The target was ADP-ribosylation/crystallin J1 from the Terrabacteria group: MGEVVTLWRPTGLHELRLVAASGWRAWPPRLPDQPIFYPVLNRPYAEEIARDWNARRNTPPVGFVTEFGVRADVATRYAIQVVGAQDRHQELWVPAEELEAFNAAIVGPIRVVAHFAGSDFTGRIDPVTHLPLD

The starting design was a minibinder of 68 residues: NPELEKALADLQTLFNKTTSFELKMKQRIAIFYAQRALKAKKKDPALDKKILKDGTAVIIESKAVLAQ

Predicted starting complex, target first:
């Protein structure tokens, strides 16, 4: 109870499959060279990253925009980081060692709200649910 | 630590100018560690020195990329 903050995260197919395996409840642990989990506060910003980075650089070349709620008393522990335009490029920096506790504060399922296929992507994505079909 | 404060300010300025996603990721990590070190209640001079060294390397790379 209490307030919930809505956050977005652009991601690739591999991470998305791990989120699905969690029952759409949790983000996977960070790799050793990734000390930060950084969800964003602006959906269009997540779309920029998914379209312009994940769809171009990931293997396979596809990006997804996810949406999830987090208890406000946990989310507000992290200062809002402005990484470009002041009101459009806001993110939180969750230390990798705090991600487990952050996951426990997620409210409701992590949802996929958009996808962007790179030109070389050969898989199938449901255009309504945005979920991979294969 | 005034050297770390200056490095953080430089990184934040370069971050706002950078368009490369990979370079922005390096900058995020450097900024993250610098911020945490400056806020730490317990000083760790060896860690601060490493953070400054790593942050300076990112500053040098960032300036080189932006000069192109």
């Amino acid at each position: 109870m209490g307030e919930v903050v809505t956050l977005w995260r652009p991601t690739g197919l591999h991470e998305l499959r791990l989120v699905a395996a969690s029952g759409w409840r949790a983000w996977p642990p960070r790799l050793p060279d990734q000390p930060i989990f950084y969800p964003v506060l602006n959906r269009p910003y997540a779309e920029e990253i998914a379209r312009d980075w994940n769809a171009r650089r990931n293997t396979p070349p596809v990006g997804f925009v996810t949406e999830f709620g987090v208890r406000a008393d946990v989310a507000t522990r992290y200062a809002i980081q402005v990484v470009g335009a002041q009101d459009r490029h806001q993110e939180l920096w969750v230390p990798a060692e705090e991600l487990e506790a952050f996951n426990a504060a997620i409210v409701g399922p992590i949802r996929v709200v958009a996808h962007f296929a790179g030109s070389d992507f050969t898989g199938r994505i449901d255009p309504v649910t945005h979920l991979p079909l294969d | 630590n005034p050297e770390l404060e200056k490095a953080l300010a430089d990184l934040q300025t370069l971050f706002n100018k950078t368009t490369s996603f990979e370079l922005k990721m390096k900058q995020r990590i450097a900024i993250f560690y610098a911020q945490r070190a400056l806020k730490a209640k317990k000083k760790d001079p060896a860690l601060d020195k490493k953070i400054l060294k790593d942050g300076t390397a990112v500053i040098i790379e960032s300036k080189a990329v932006l000069a192109q």

The site joined target loops bearing Pro35, Ile36, Tyr38, Val83, Glu91 and Trp93 with helices bearing Tyr45, Ile49, Trp53, Arg57 and Glu97. The binder met this mixture of nonpolar and charged groups mainly through its second helix, while its first helix lay against target Val83. All structures were generated by models, and all effects on binding were predicted from them rather than measured. Each variant was compared with the reference, the best design up to that point.

Round 1 put valine in place of Phe21, which packed against target Ile49 and Trp53, and arginine in place of Ile29, which rested on target Pro35. Under these mutations, predicted affinity went down. The variant could not be placed reliably on the target. A smaller side chain at one nonpolar contact and a charge at another could each have been responsible.

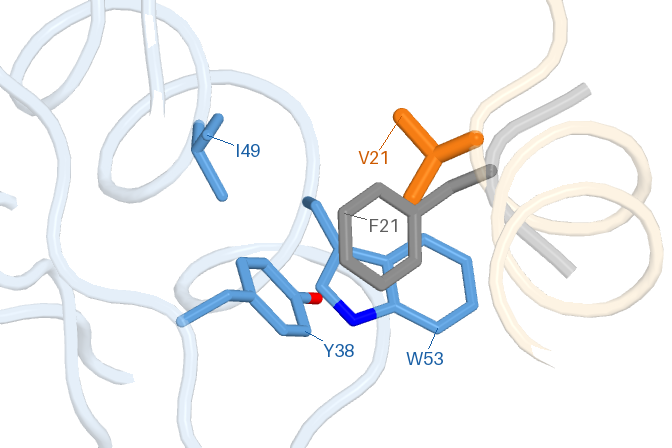
Valine (orange) in place of binder Phe21 (gray), with target Tyr38, Ile49 and Trp53 (blue). The close-ups each come from a single predicted structure, whose polar contacts are dashed; the text counts only contacts that most of the models share.

Round 2 tried glutamate in place of Arg28 and methionine in place of Ile31. Both original residues lay against target Trp93, and the arginine also packed against target Tyr38, hydrogen-bonded to target Tyr45 and formed a salt bridge with target Glu91. For this variant, the interface was predicted to bind far worse. No dependable pose emerged, but repulsion between the new carboxylate and target Glu91 was a plausible cause.

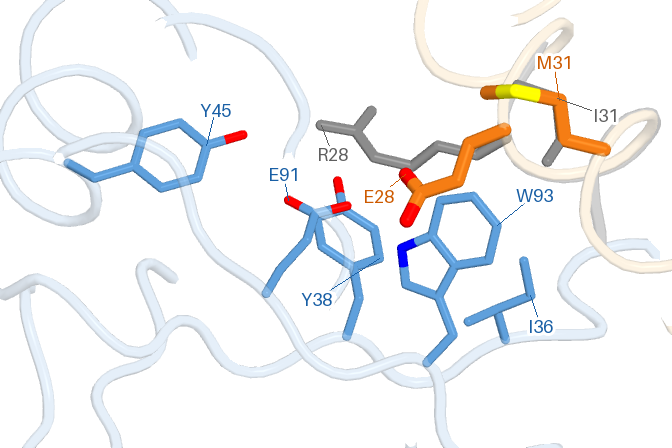
Glutamate and methionine in place of binder Arg28 and Ile31, laid onto the earlier pose beside target Tyr38, Glu91 and Trp93.

Round 3 altered the same two neighbors of target Trp93, with methionine in place of Arg28 and tryptophan in place of Ile31. Swapped into the reference, the pair impaired modelled binding, and the geometry was uncertain. Methionine might have preserved some of arginine's packing, though not its salt bridge, and the effect of the bulky tryptophan could not be separated out.

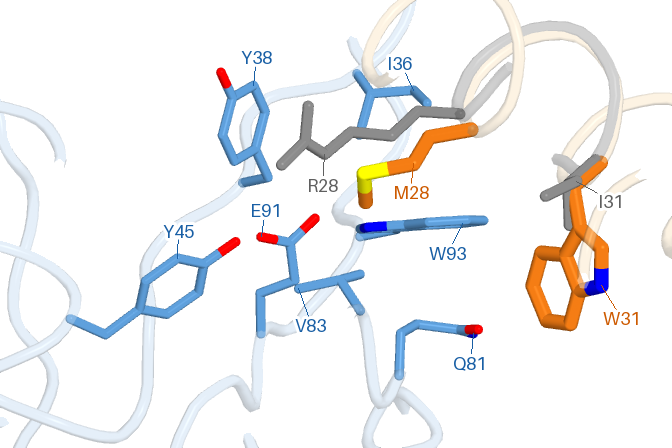
Methionine and tryptophan in place of binder Arg28 and Ile31, laid onto the earlier pose beside target Tyr38, Glu91 and Trp93.

Round 4 set aspartate in place of Arg28, the partner of target Glu91, and glutamate in place of Tyr33, which leaned on target Pro35. These mutations in the second helix greatly weakened predicted binding and left no trustworthy pose. Both put a carboxylate, which is costly to strip of water, where a larger side chain had covered target rings.

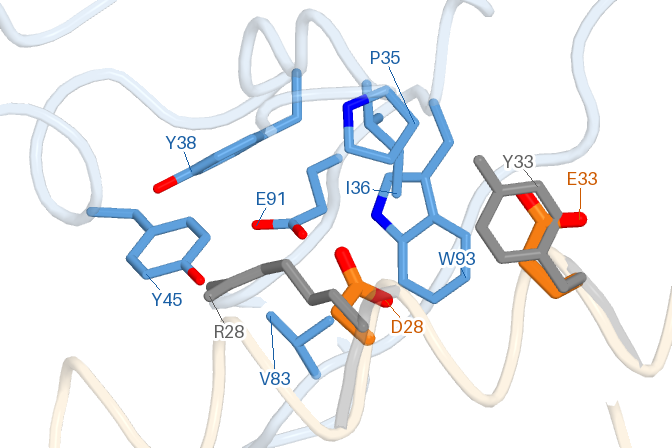
Aspartate and glutamate in place of binder Arg28 and Tyr33, overlaid on the earlier pose with target Pro35, Tyr38 and Glu91.

Round 5 combined leucine in place of Asn16, which grazed target Val82 and Val83, with alanine in place of Arg28, which lay against target Tyr38 and Trp93. With these mutations, affinity was expected to decrease sharply. The complex could not be modelled with confidence. Since alanine brings no opposing charge, simply losing the arginine's contacts may have sufficed, although the leucine could have contributed.

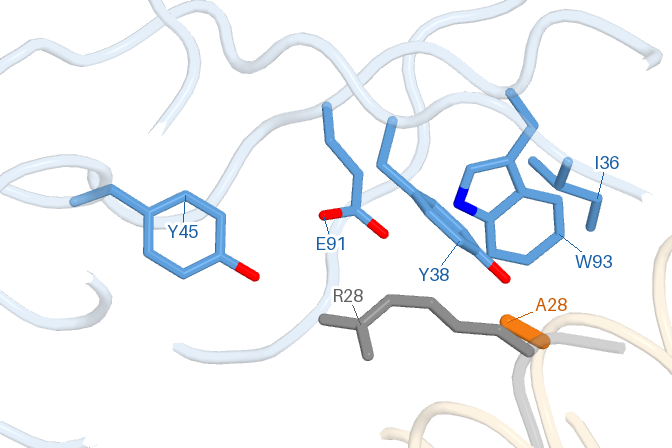
Alanine in place of binder Arg28, with target Tyr38, Tyr45, Glu91 and Trp93.

Round 6 made a single mutation, aspartate in place of Arg28, opposite target Glu91 and its aromatic neighbors. Carrying it, the binder was severely impaired in predicted binding and had no reliable pose. Here the loss belonged to position 28 alone. A short acid presumably could neither cover the rings nor pair with the target's glutamate.

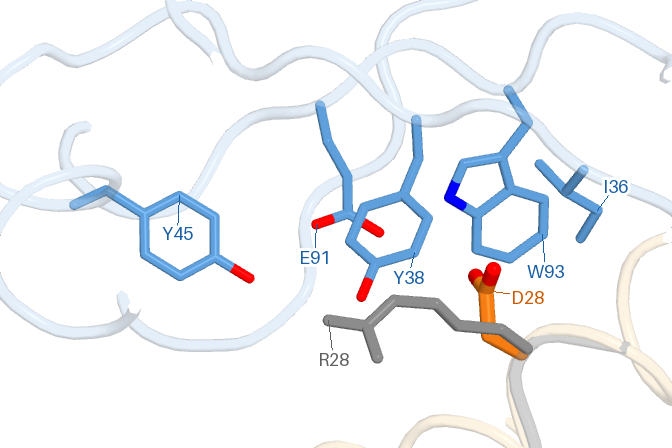
Aspartate in place of binder Arg28, overlaid on the earlier pose with target Tyr38, Tyr45, Glu91 and Trp93.

Round 7 put aspartate in place of Glu22 and glutamate in place of Arg36, residues that formed salt bridges with target Arg57 and Glu97, respectively. Under this pair, computed affinity fell, and the binder's placement was unresolved. Charge reversal opposite target Glu97 seemed the likelier cause, since aspartate shortened the other side chain but kept its charge.

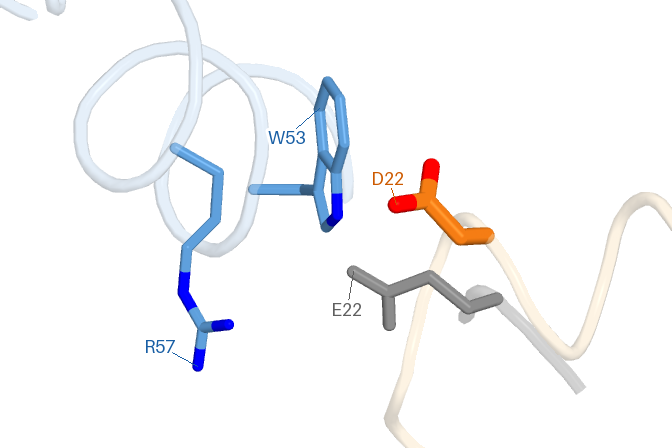
Aspartate in place of binder Glu22, with target Trp53 and Arg57.

Round 8 tried leucine in place of Phe21, beside target Ile49 and Trp53, and histidine in place of Arg28, beside target Tyr38, Glu91 and Trp93. For this variant, the modelled interface bound far worse, with no well-defined pose. Histidine, shorter than arginine and mostly uncharged, was probably a poor partner for target Glu91. The leucine's share was unknown.

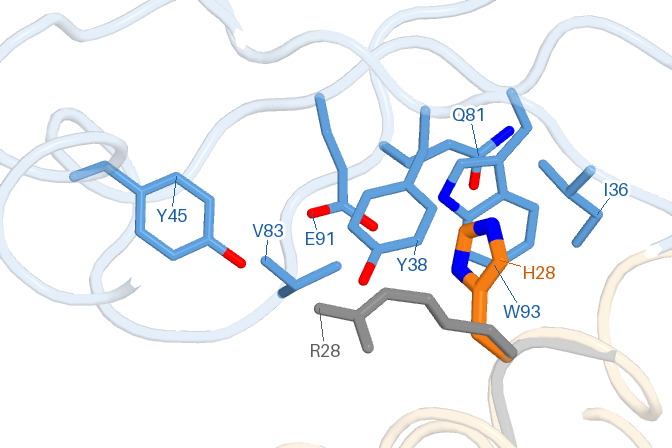
Histidine in place of binder Arg28, laid onto the earlier pose beside target Tyr38, Glu91 and Trp93.

Round 9, still working from the starting design, put arginine in place of Asn16, which brushed target Val82 and Val83, and valine in place of Ile29, which rested on target Pro35. Swapped in together, they boosted predicted binding, and the variant became the reference. The valine kept the proline contact, while the arginine only skimmed target Val83. The contacts did not explain the gain.

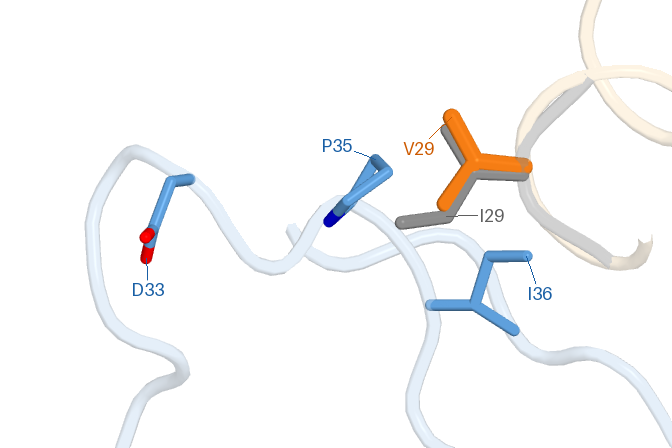
Valine in place of binder Ile29, with target Asp33, Pro35 and Ile36.

Round 10 set arginine in place of Glu22, which lay on target Trp53 and paired with target Arg57, and threonine in place of Ser62, a third-helix residue without lasting target contact. These mutations left predicted binding about as it was and were not kept. The arginine made only light contact with target Trp53, and the threonine made no steady contact. The lost salt bridge appeared to be dispensable.

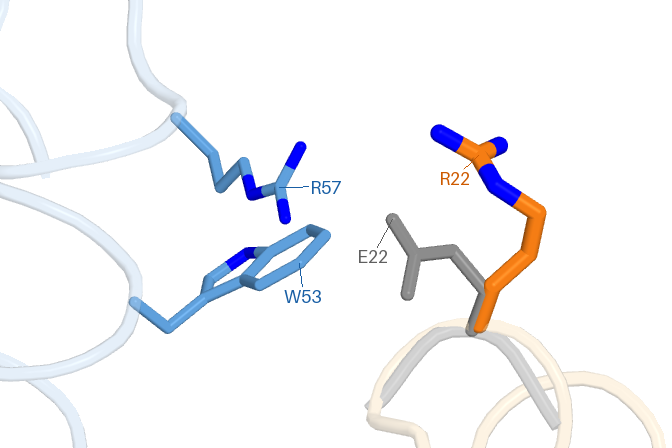
Arginine in place of binder Glu22, with target Trp53 and Arg57.

Round 11 put methionine in place of Phe21, against target Ile49 and Trp53, and isoleucine back in place of Val29, against target Pro35. With both present, affinity was expected to increase, and this design became the reference. Each position kept its partners, and binder Met25 regained packing against target Tyr38. The flexible methionine at position 21 may have let the helix settle more closely, but neither mutation was tested alone.

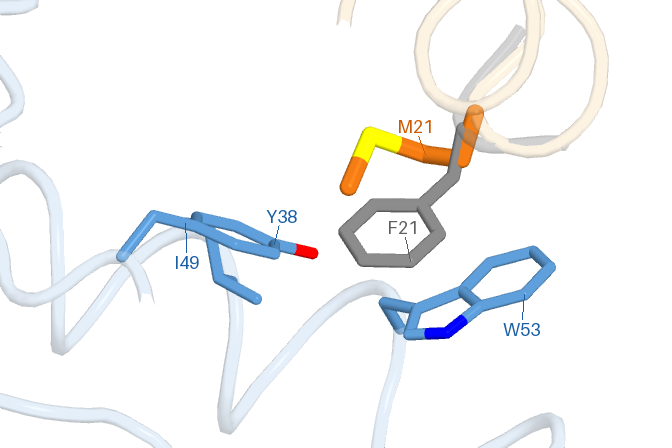
Methionine in place of binder Phe21, with target Tyr38, Ile49 and Trp53.

Round 12 tried tyrosine in place of Gln35, which hydrogen-bonded to target Gln81. Carrying it, the binder fell far below the reference in predicted binding. The tyrosine found no stable partner, and binder Phe32 lost its packing against target Trp93. The ring probably both removed a useful polar contact and disturbed the fit one helical turn away.

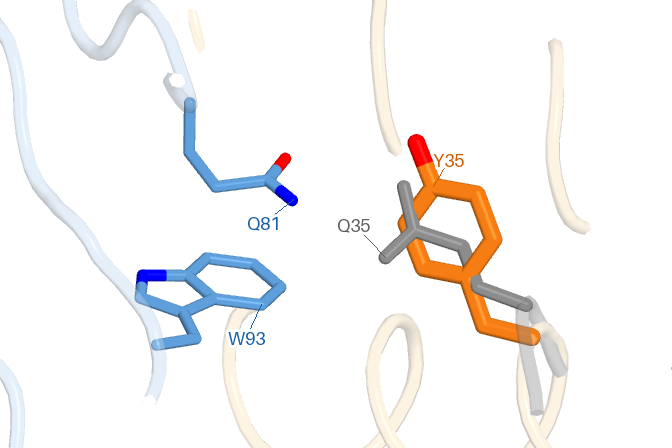
Tyrosine in place of binder Gln35, with target Gln81 and Trp93.

Round 13 combined valine in place of Met21, which touched target Ile49 and Trp53, with methionine in place of Glu22, which touched target Trp53 and Arg57. Under these mutations, modelled affinity declined. Both new residues packed against target Trp53, but the other two contacts were gone. Because losing the salt bridge had been tolerated in round 10, valine's short reach or poor fit to a helix was the likelier explanation.

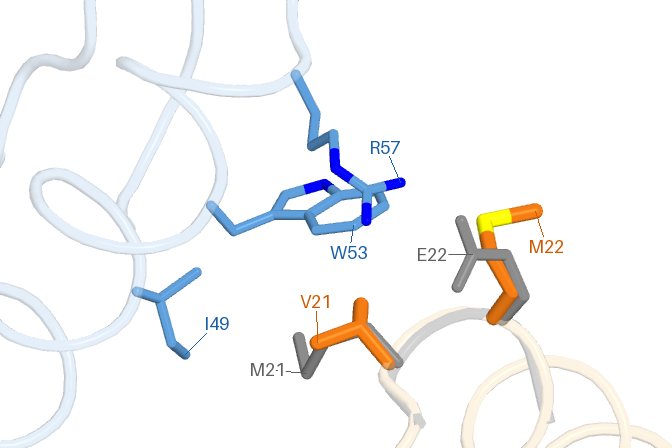
Valine and methionine in place of binder Met21 and Glu22, with target Ile49, Trp53 and Arg57.

Round 14 put aspartate in place of Lys24, which packed against target Val83 and hydrogen-bonded to its backbone, and phenylalanine in place of Arg36, the partner of target Glu97. For this variant, the interface was computed to bind much worse, and no credible pose was found. Neither new side chain could donate a hydrogen bond, so both polar links were presumably lost.

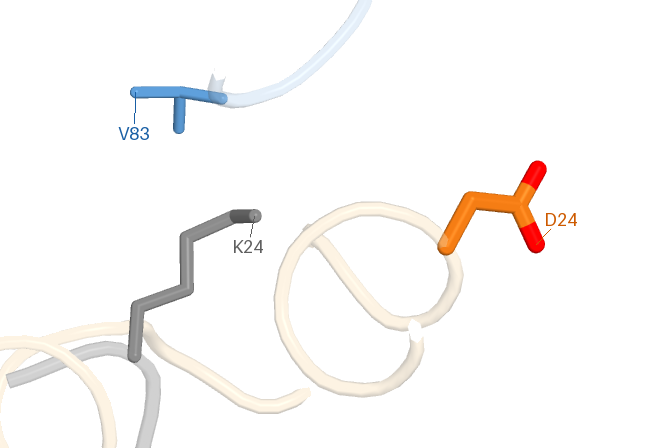
Aspartate in place of binder Lys24, overlaid on the earlier pose with target Val83.

Round 15 set glutamate in place of Arg16, which lightly touched target Val82 and Val83. Swapped into the reference, it greatly impaired predicted binding. The glutamate held no steady contact, binder Met25 came away from target Tyr38, and binder Gln35 lost its hydrogen bond to target Gln81. The charge reversal seemed to have unsettled the interface well beyond its own position.

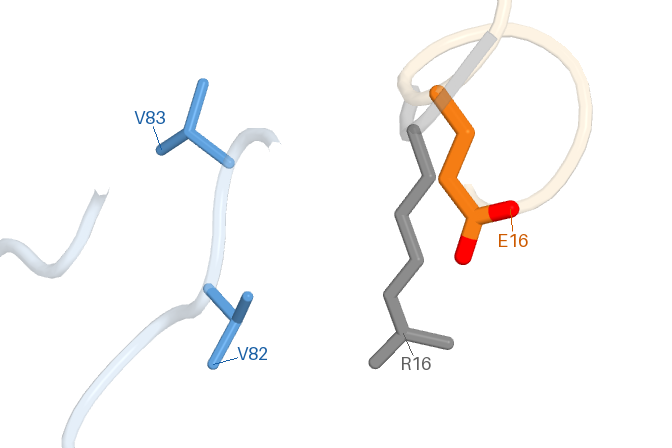
Glutamate in place of binder Arg16, with target Val82 and Val83.

Round 16 tried isoleucine in place of Phe15, which packed against target Val83 and Trp93. This first-helix mutation greatly strengthened predicted binding and gave a new reference. The isoleucine retained only target Val83, and binder Lys24 stopped packing against that valine, but binder Arg16 now lay against target Gly84. The smaller side chain may have seated the helix better along this loop, outweighing the contacts given up.

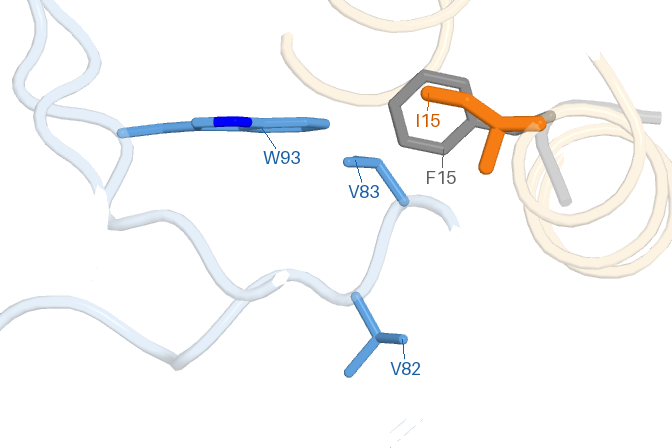
Isoleucine in place of binder Phe15, with target Val82, Val83 and Trp93.

Round 17 put lysine in place of Arg16, which rested on target Val82 and Gly84, and arginine in place of Glu22, which engaged target Trp53 and Arg57. With these mutations, affinity was expected to stay about level, and the reference was retained. Packing persisted at both positions, although the salt bridge disappeared. Either long, positive side chain appeared to serve at position 16.

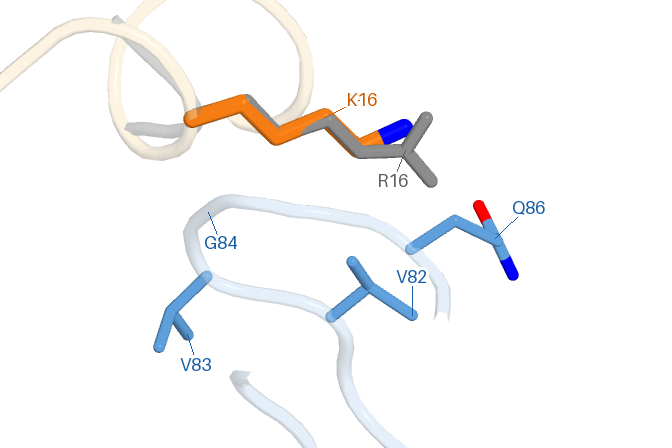
Lysine in place of binder Arg16, with target Val82, Val83, Gly84 and Gln86.

The best design overall was that of round 16: NPELEKALADLQTLIRKTTSMELKMKQRIAIFYAQRALKAKKKDPALDKKILKDGTAVIIESKAVLAQ

It carried isoleucine in place of Phe15, arginine in place of Asn16 and methionine in place of Phe21. Its interface was modelled with confidence, and it was predicted to bind far better than the starting design.

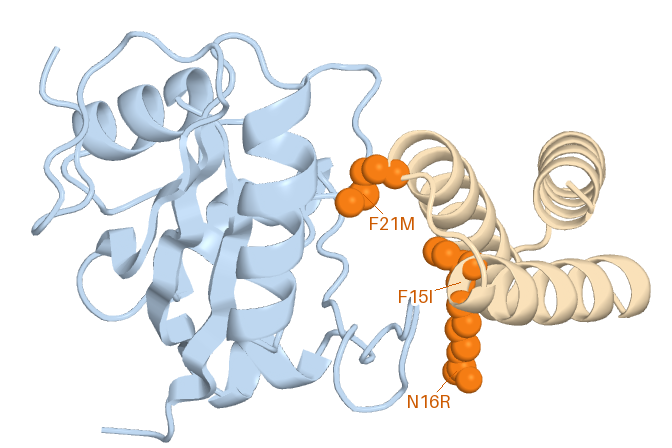
The final complex, with the target pale blue, the binder pale orange and the side chains that differ from the start as orange spheres.

Taken together, the predictions favored a helix presenting Arg28 to target Tyr38, Trp93 and Glu91, where one side chain could both cover rings and pair with an acid. Every variant lacking it fared worse, although only aspartate was tested alone. Around it, binder Met25 covered target Tyr38, binder Ile31 and Phe32 met target Trp93, and binder Ile29, Phe32 and Tyr33 surrounded target Pro35. Beside the target's Val82 to Gly84 loop, the models preferred isoleucine to phenylalanine at binder position 15, and arginine or lysine to glutamate at 16. Methionine at 21, against target Trp53, belonged to the best designs, whereas both variants with valine there lost ground.

Among the polar contacts, the predictions favored glutamine over tyrosine at binder position 35, facing target Gln81. On the weaker evidence of paired mutations, they also favored keeping binder Lys24 by the backbone of target Val83 and binder Arg36 opposite target Glu97. Binder position 22 tolerated either charge. The clearest thing to avoid was an acidic side chain at binder position 16 or 28, and probably at 24 and 36 as well.